# Side chains at a nanobody's interface with RelE

A lone tryptophan sits on a helix of the bacterial mRNA interferase RelE, among hydrophobic residues, lysines and glutamates. This surface is the target for a series of nanobody variants.

RelE sequence: MTYKLEFKKSALKEWEKLGSTLQQQFKKKLIERLENPHVPASKLSGADNMYKIKLRQSGYRLVYKVEDDVIIVTVLAVGKRERSDVYRKAMKRR

Starting nanobody: QVQLVESGGGLVQPGGSLRLSCAASGFTFSDYAMYWVRQPPGKGLEWVSGISPDGFIRVYADSVEGRFTIIRDNDKKMVYLQMTSLKTEDTAVYYCAKGSGFFRLREIEYEGQGTQVTVSS

In silico complex, binder last:
């Protein structure tokens, strides 16, 4: 079952600031996650339904939540990993 | 010339549902983000929802999240807004709008007359 993808408005603003290369790299990983969004290795501690995608060469992170009852994945934050700012924003927007 | 024709509005009771439609012409539909905006009585335009050119990304205003679903059909050049759990505050004229090709919230055009949604007992 393929999940539908949504963005928080604030996360979309962050996505818009990415170059097209980073957007395509995240899109490829998101397509894979939409088929199976519960990835234990990527789960955020302190949250039941939140996960991350890492682009290791660029240092960018994307955080999403999963709502199984409505089959939706929502992107909460996108940004470089600096002082855990992307994770803090995601927790605030959940 | 870009043309966007909205339809599907009407009078509905609170808790009800409606599906708005927007027929697009005059541009390569699949290259552009599409949006819904609305104008409540006596107020300015309010952004409601957006969908990326390929439909991969959907975004909603906080006030409608969980109740509204934006859908596009690139083959038919249509965009829809499925509205459920309607509230009196959803009363507005709803406009379909074309983006600039990038999925940017502030780069929105709109065309046509809009479609009136009235949510009242």
């Amino acid at each position: 079952m393929t999940y539908k993808l949504e963005f928080k408005k604030s996360a979309l603003k962050e996505w818009e600031k990415l170059g097209s290369t980073l957007q395509q790299q995240f899109k490829k990983k998101l397509i894979e996650r939409l088929e199976n969004p519960h990835v234990p290795a990527s789960k955020l501690s302190g949250a039941d339904n939140m996960y991350k995608i890492k682009l290791r060469q660029s240092g960018y992170r994307l955080v999403y939540k999963v709502e199984d009852d409505v089959i939706i994945v929502t992107v909460l934050a996108v940004g470089k990993r600096e002082r855990s700012d992307v994770y803090r924003k995601a927790m605030k927007r959940r | 010339q870009v043309q966007l024709v909205e339809s599907g509005g009407g009078l509905v009771q609170p808790g009800g549902s409606l599906r708005l439609s927007c027929a697009a012409s005059g541009f390569t539909f699949s290259d552009y983000a599409m949006y819904w905006v609305r104008q409540p009585p006596g107020k300015g335009l309010e952004w409601v929802s957006g969908i990326s050119p390929d439909g991969f990304i959907r975004v909603y205003a906080d006030s409608v999240e969980g109740r509204f679903t934006i859908i596009r059909d690139n083959d038919k050049k249509m965009v829809y807004l499925q509205m459920t759990s309607l509230k009196t505050e959803d009363t507005a004229v709803y406009y379909c709008a074309k983006g600039s090709g990038f999925f940017r919230l502030r780069e929105i055009e709109y065309e046509g007359q809009g479609t009136q949604v009235t949510v009242s007992s």

All structures and outcomes here come from computational prediction, and none is measured. Numbering is sequential along each chain and follows no antibody scheme.

Each variant is built on the best design so far, called the template. The starting nanobody has no reliable placement on RelE, so its residues have no assignable contacts.

## Tyrosine in place of Phe103

This mutation adds a hydroxyl to a ring in CDR3, the nanobody's third binding loop. Predicted binding is essentially unchanged, and the template stays. Tyr103 only grazes RelE's Trp15, Glu16 and Gln23, perhaps too lightly to matter.

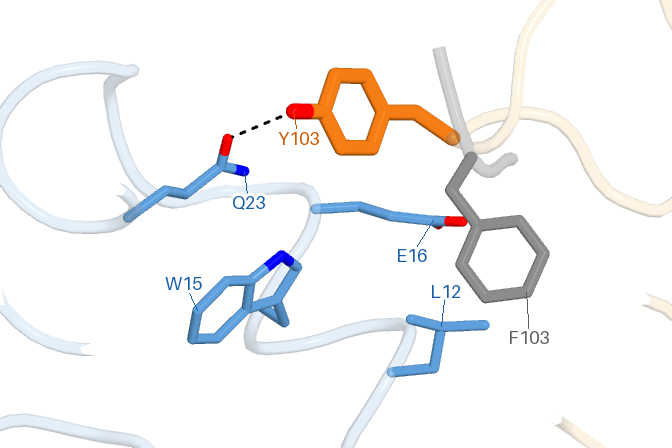
Tyrosine (orange) in place of Phe103 (gray), with RelE's Leu12, Trp15, Glu16 and Gln23 in blue. In every panel, a dashed line is a polar contact in that particular model; the discussion ignores those that don't recur across predictions.

## Arginine in place of Phe56

In the nanobody's CDR2, a flexible, positive side chain replaces an aromatic ring. The variant ranks worse. Its placement is uncertain, but losing hydrophobic surface may be the cost.

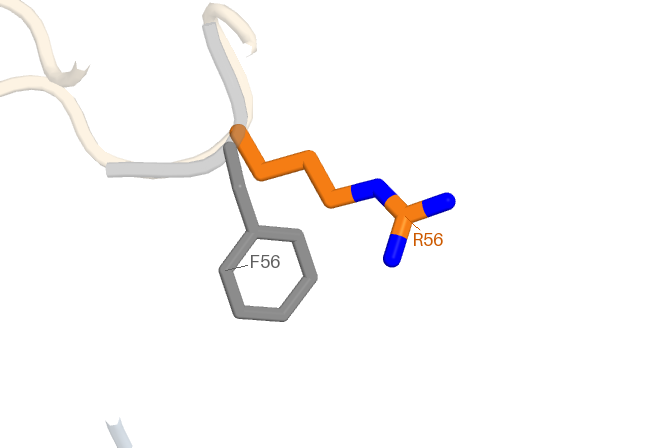
Arginine in place of Phe56, with the template laid onto the new pose and no RelE residue near enough to draw.

## Glutamine in place of Arg58

Glutamine keeps nanobody position 58 polar while removing its charge. Predicted affinity decreases. Arginine's charge or reach may be useful, though no dependable pose shows how.

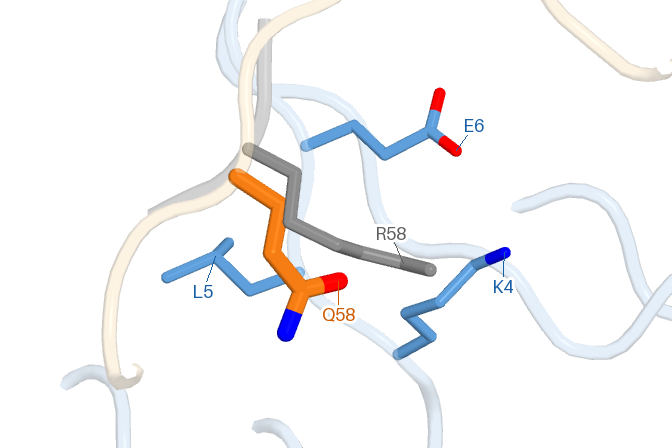
Glutamine in place of Arg58, beside RelE's Lys4, Leu5 and Glu6.

## Tyrosine in place of Phe56, glycine in place of Arg106

Here CDR2 gains a hydroxyl and CDR3 loses a charged side chain. The modelled interaction gets weaker. The pose remains unresolved, and this pair alone cannot show which mutation is responsible.

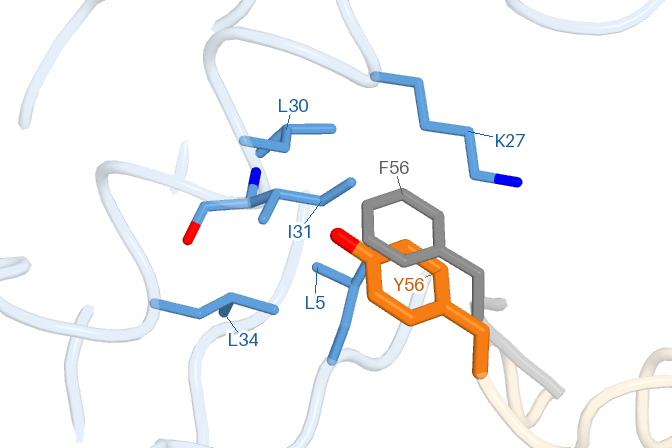
Tyrosine in place of Phe56, with RelE's Leu5, Lys27, Leu30, Ile31 and Leu34.

## Threonine in place of Ile57

Threonine preserves the branched shape at nanobody position 57 but is smaller and more polar. Predicted binding is reduced. No contacts can be trusted, although a preference for nonpolar bulk would fit.

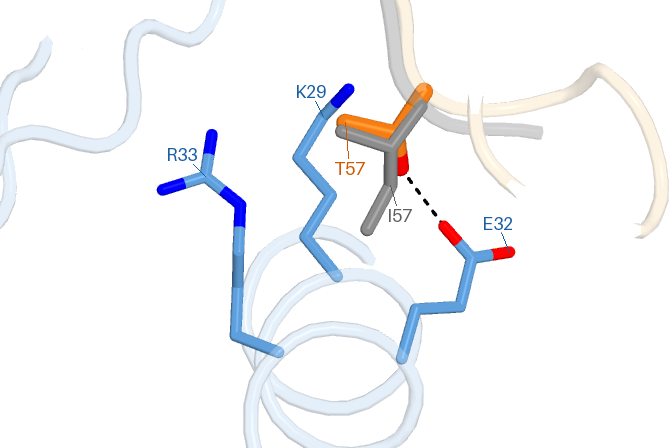
Threonine in place of Ile57, with the template laid onto the new pose near RelE's Lys29, Glu32 and Arg33.

## Glutamate in place of Ile57

The same position now takes a negative charge. This variant ranks below the template and has no settled pose. Together with threonine, it suggests that polarity is unwelcome here.

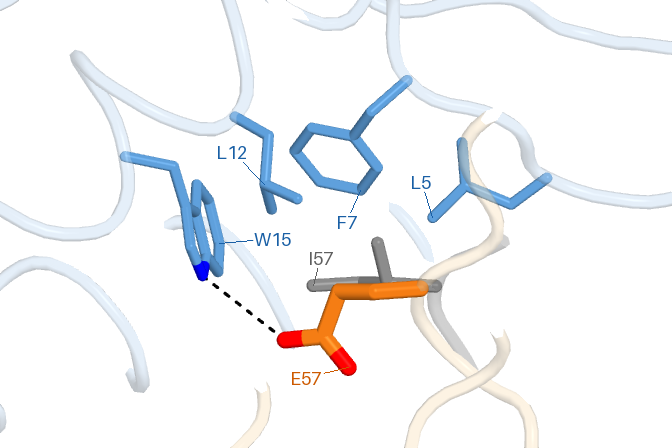
Glutamate in place of Ile57, with RelE's Leu5, Phe7, Leu12 and Trp15.

## Tyrosine in place of Phe56

This time the hydroxyl on the nanobody's ring is the only change. Predicted affinity falls, so tyrosine is costly even with Arg106 intact. Burying a hydroxyl without a partner could explain this, but the pose is too uncertain to tell.

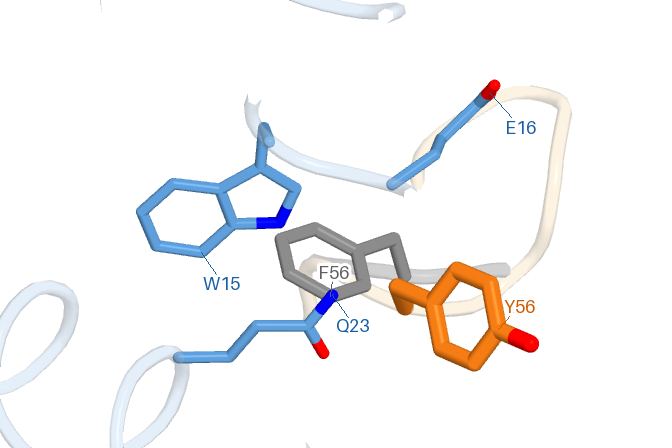
Tyrosine in place of Phe56, with the template laid onto the new pose near RelE's Trp15, Glu16 and Gln23.

## Glycine in place of Arg104

Glycine strips a long, positive side chain from CDR3. The ranking hardly moves, and the mutation is not kept. The backbone of Gly104 hydrogen-bonds to RelE's Glu16, a contact that needs no side chain and may explain the tolerance.

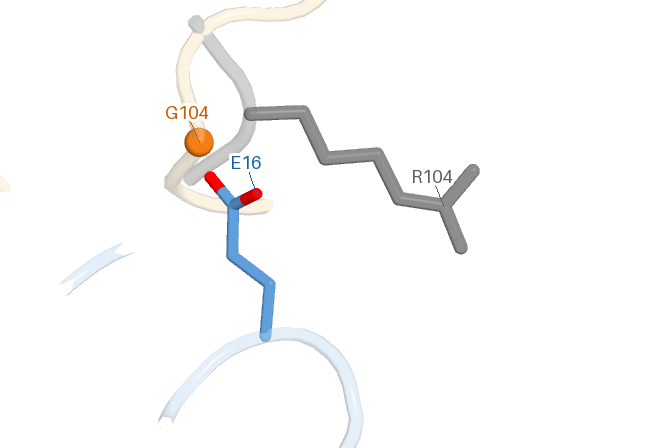
Glycine in place of Arg104, next to RelE's Glu16.

## Leucine in place of Phe56, asparagine in place of Arg58

Two CDR2 residues shrink, one losing its ring and the other its charge. The result is a weaker modelled interaction. With no reliable placement, either loss could be the cause.

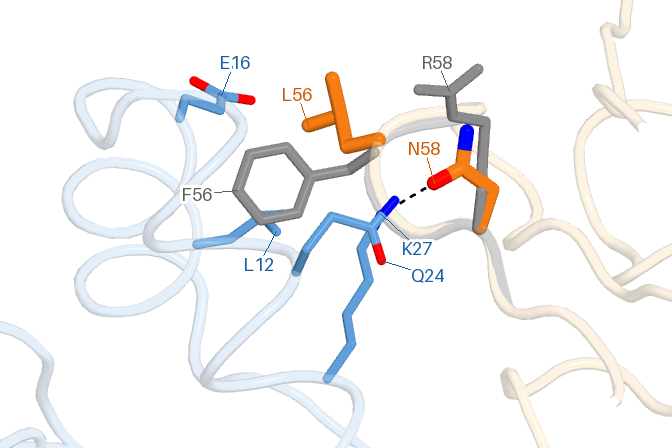
Leucine in place of Phe56 and asparagine in place of Arg58, with the template overlaid near RelE's Leu12, Glu16, Gln24 and Lys27.

## Leucine in place of Arg104, lysine in place of Leu105

These mutations reverse the order of a positive and a hydrophobic residue in CDR3. The variant ranks worse. Its contacts are undefined, but since position 104 tolerates glycine, the lysine may be the likelier cause.

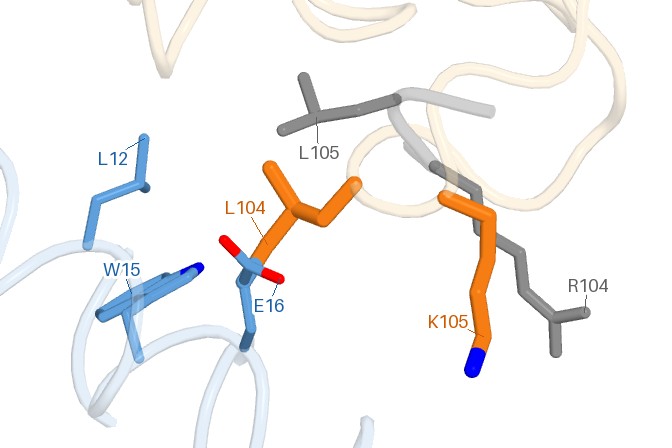
Leucine in place of Arg104 and lysine in place of Leu105, with the template overlaid near RelE's Leu12, Trp15 and Glu16.

## Glycine in place of Leu105

Nanobody position 105 loses its side chain altogether. Predicted binding is reduced, and the pose stays uncertain. Lost hydrophobic surface or a floppier loop could account for the drop.

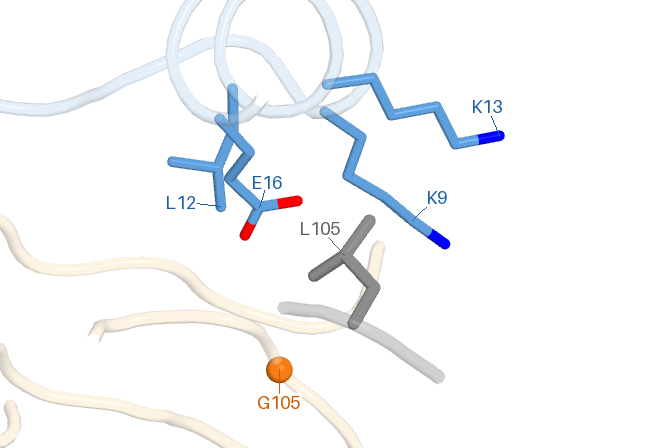
Glycine in place of Leu105, with RelE's Lys9, Leu12, Lys13 and Glu16.

## Tryptophan in place of Phe56

A larger aromatic group enters CDR2. Predicted affinity holds about level, so the template keeps phenylalanine. Although no clear pose emerges, the position seems to accept a large, mostly nonpolar ring.

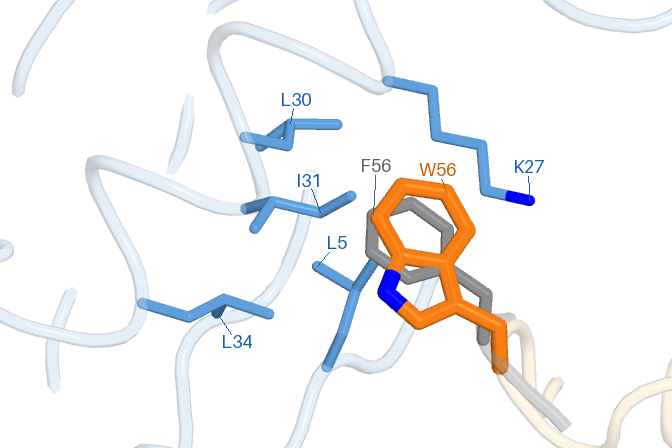
Tryptophan in place of Phe56, with RelE's Leu5, Lys27, Leu30, Ile31 and Leu34.

## Tyrosine in place of Phe56, phenylalanine in place of Leu105

The CDR2 tyrosine is now paired with an extra ring in CDR3. The modelled interaction weakens, with no trustworthy contacts. Tyrosine is unfavorable by itself, so the effect of Phe105 remains unknown.

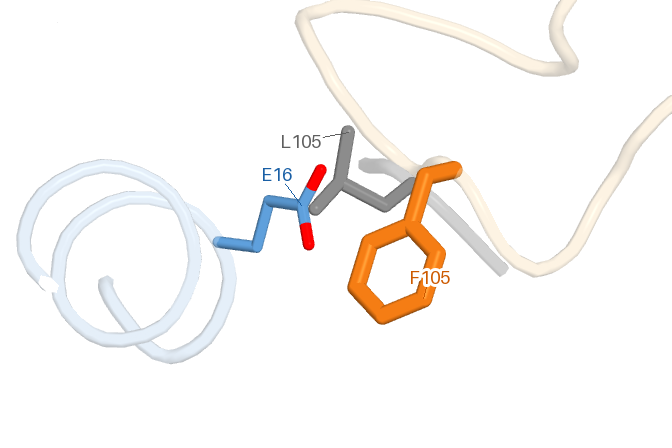
Phenylalanine in place of Leu105, with the template laid onto the new pose near RelE's Glu16.

## Methionine in place of Ile57

Methionine keeps nanobody position 57 nonpolar but is longer and unbranched. Predicted binding is improved, and this variant becomes the template.

The nanobody now has a defined pose, with Met57 lying against RelE's Phe7, on a strand, and Trp15, on a helix. Methionine's flexible, sulfur-containing chain often packs well against aromatic rings. It probably fits this pair better than branched isoleucine, polar threonine or charged glutamate.

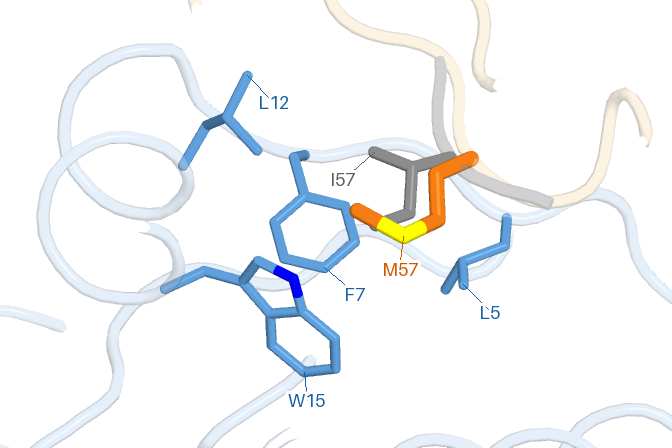
Methionine in place of Ile57, with RelE's Leu5, Phe7, Leu12 and Trp15.

## Asparagine in place of both Arg58 and Arg104

In the new template, Arg58 rests against RelE's Lys4, forms a salt bridge with Glu6 and shares a backbone-to-backbone hydrogen bond with Phe7. The nanobody's Arg104 touches RelE's Glu16.

With both arginines replaced, predicted affinity decreases and the pose becomes unreliable. Losing the salt bridge is a plausible cause, consistent with glutamine at position 58, but the two mutations are not separated here.

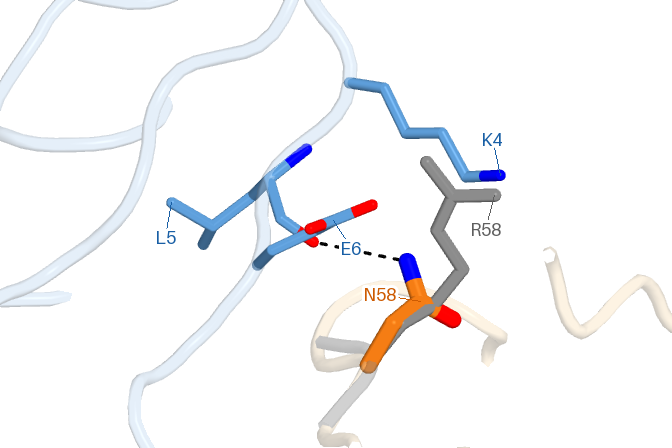
Asparagine in place of Arg58, beside RelE's Lys4, Leu5 and Glu6.

## Threonine in place of Phe56

The template's Phe56 nestles between RelE's Leu5 and the helical residues Lys27, Leu30, Ile31 and Leu34. With threonine there, the variant ranks far worse and loses its defined placement.

A small polar residue probably cannot cover this largely hydrophobic patch. That reading also fits the earlier tolerance of tryptophan and the losses with arginine's charge and tyrosine's hydroxyl.

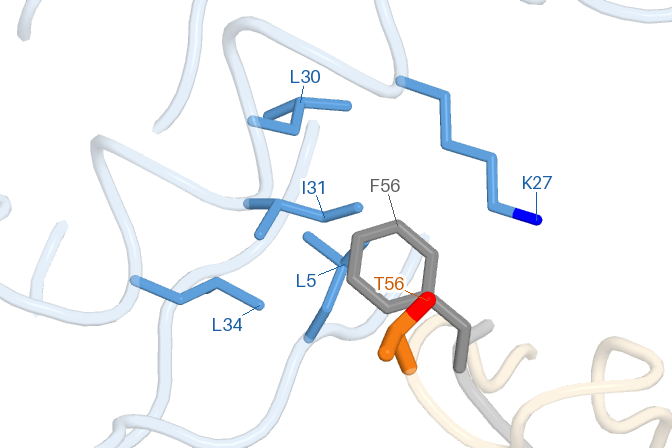
Threonine in place of Phe56, with RelE's Leu5, Lys27, Leu30, Ile31 and Leu34.

## Leucine in place of Val59

The nanobody's Val59 sits against RelE's Lys9 and Leu12, and leucine lengthens it by one carbon. The modelled interaction gets much weaker, leaving no dependable pose. Both residues are hydrophobic, so the likely issue is shape: space may be tight, or valine may better support the local strand.

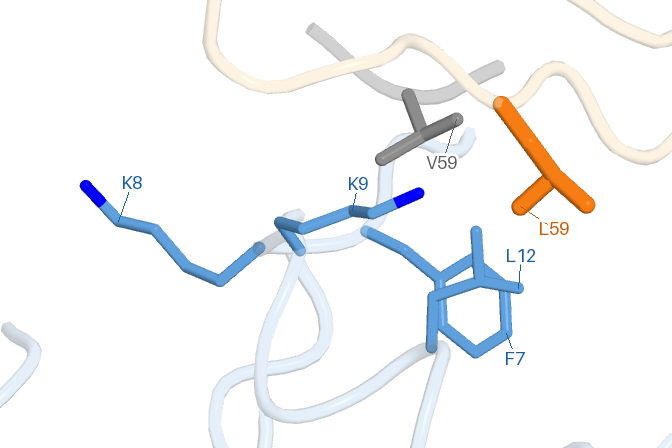
Leucine in place of Val59, with RelE's Phe7, Lys8, Lys9 and Leu12.

## Leucine in place of Phe103, isoleucine in place of Leu105

The template's Phe103 touches RelE's Leu12. Its Leu105 contacts RelE's Lys9, Leu12 and Lys13 and makes a backbone hydrogen bond to Glu16. With both replaced, predicted affinity increases greatly, and the pair is kept alongside Met57.

Leu103 still meets RelE's Leu12, while Ile105 retains only the packing against Lys9 and Leu12. These contacts do not explain the gain. The loop may sit more comfortably on the helix, but neither mutation can be credited alone.

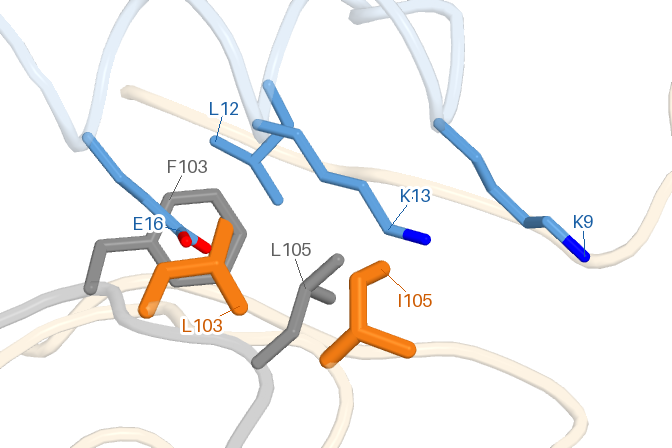
Leucine in place of Phe103 and isoleucine in place of Leu105, with RelE's Lys9, Leu12, Lys13 and Glu16.

## The resulting design

The best design carries Met57, Leu103 and Ile105. It ranks far better than the start, and its interface is predicted with moderate confidence.

Final nanobody: QVQLVESGGGLVQPGGSLRLSCAASGFTFSDYAMYWVRQPPGKGLEWVSGISPDGFMRVYADSVEGRFTIIRDNDKKMVYLQMTSLKTEDTAVYYCAKGSGFLRIREIEYEGQGTQVTVSS

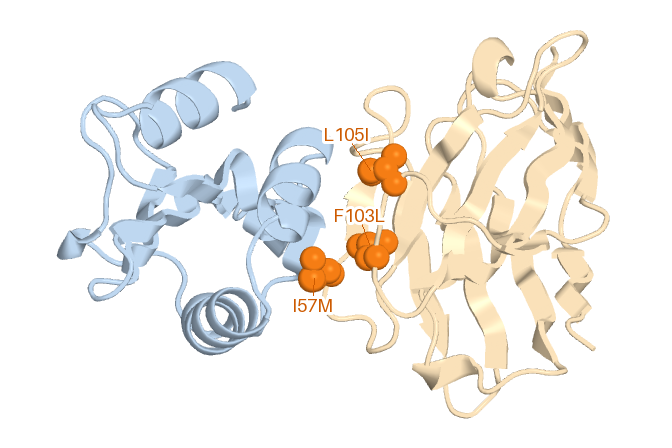
The final complex, with RelE pale blue, the nanobody pale orange and the side chains that differ from the start as orange spheres.

## What RelE wants from a binder

The predictions favor a hydrophobic center with polar contacts around it. At the edges, the nanobody's Asp54 and Glu65 form salt bridges with RelE's Lys27 and Lys8, respectively, though Glu65 also lies near the like-charged Glu6. The nanobody's Trp47 and Tyr60 touch RelE's Lys9 and Glu6. These four nanobody positions are untested. Arg58, which hydrogen-bonds to the backbone of RelE's Leu5 and Phe7, is preferred over glutamine, whereas Arg104 appears more dispensable.

In the center, the predictions favor a nonpolar aromatic ring at nanobody position 56, methionine at 57 against RelE's Phe7 and Trp15, and compact valine at 59. In CDR3 they favor leucine at 103 together with isoleucine at 105, both against RelE's Leu12. They argue against charges or hydroxyls at 56 and 57, the longer leucine at 59, and removing the side chain at 105.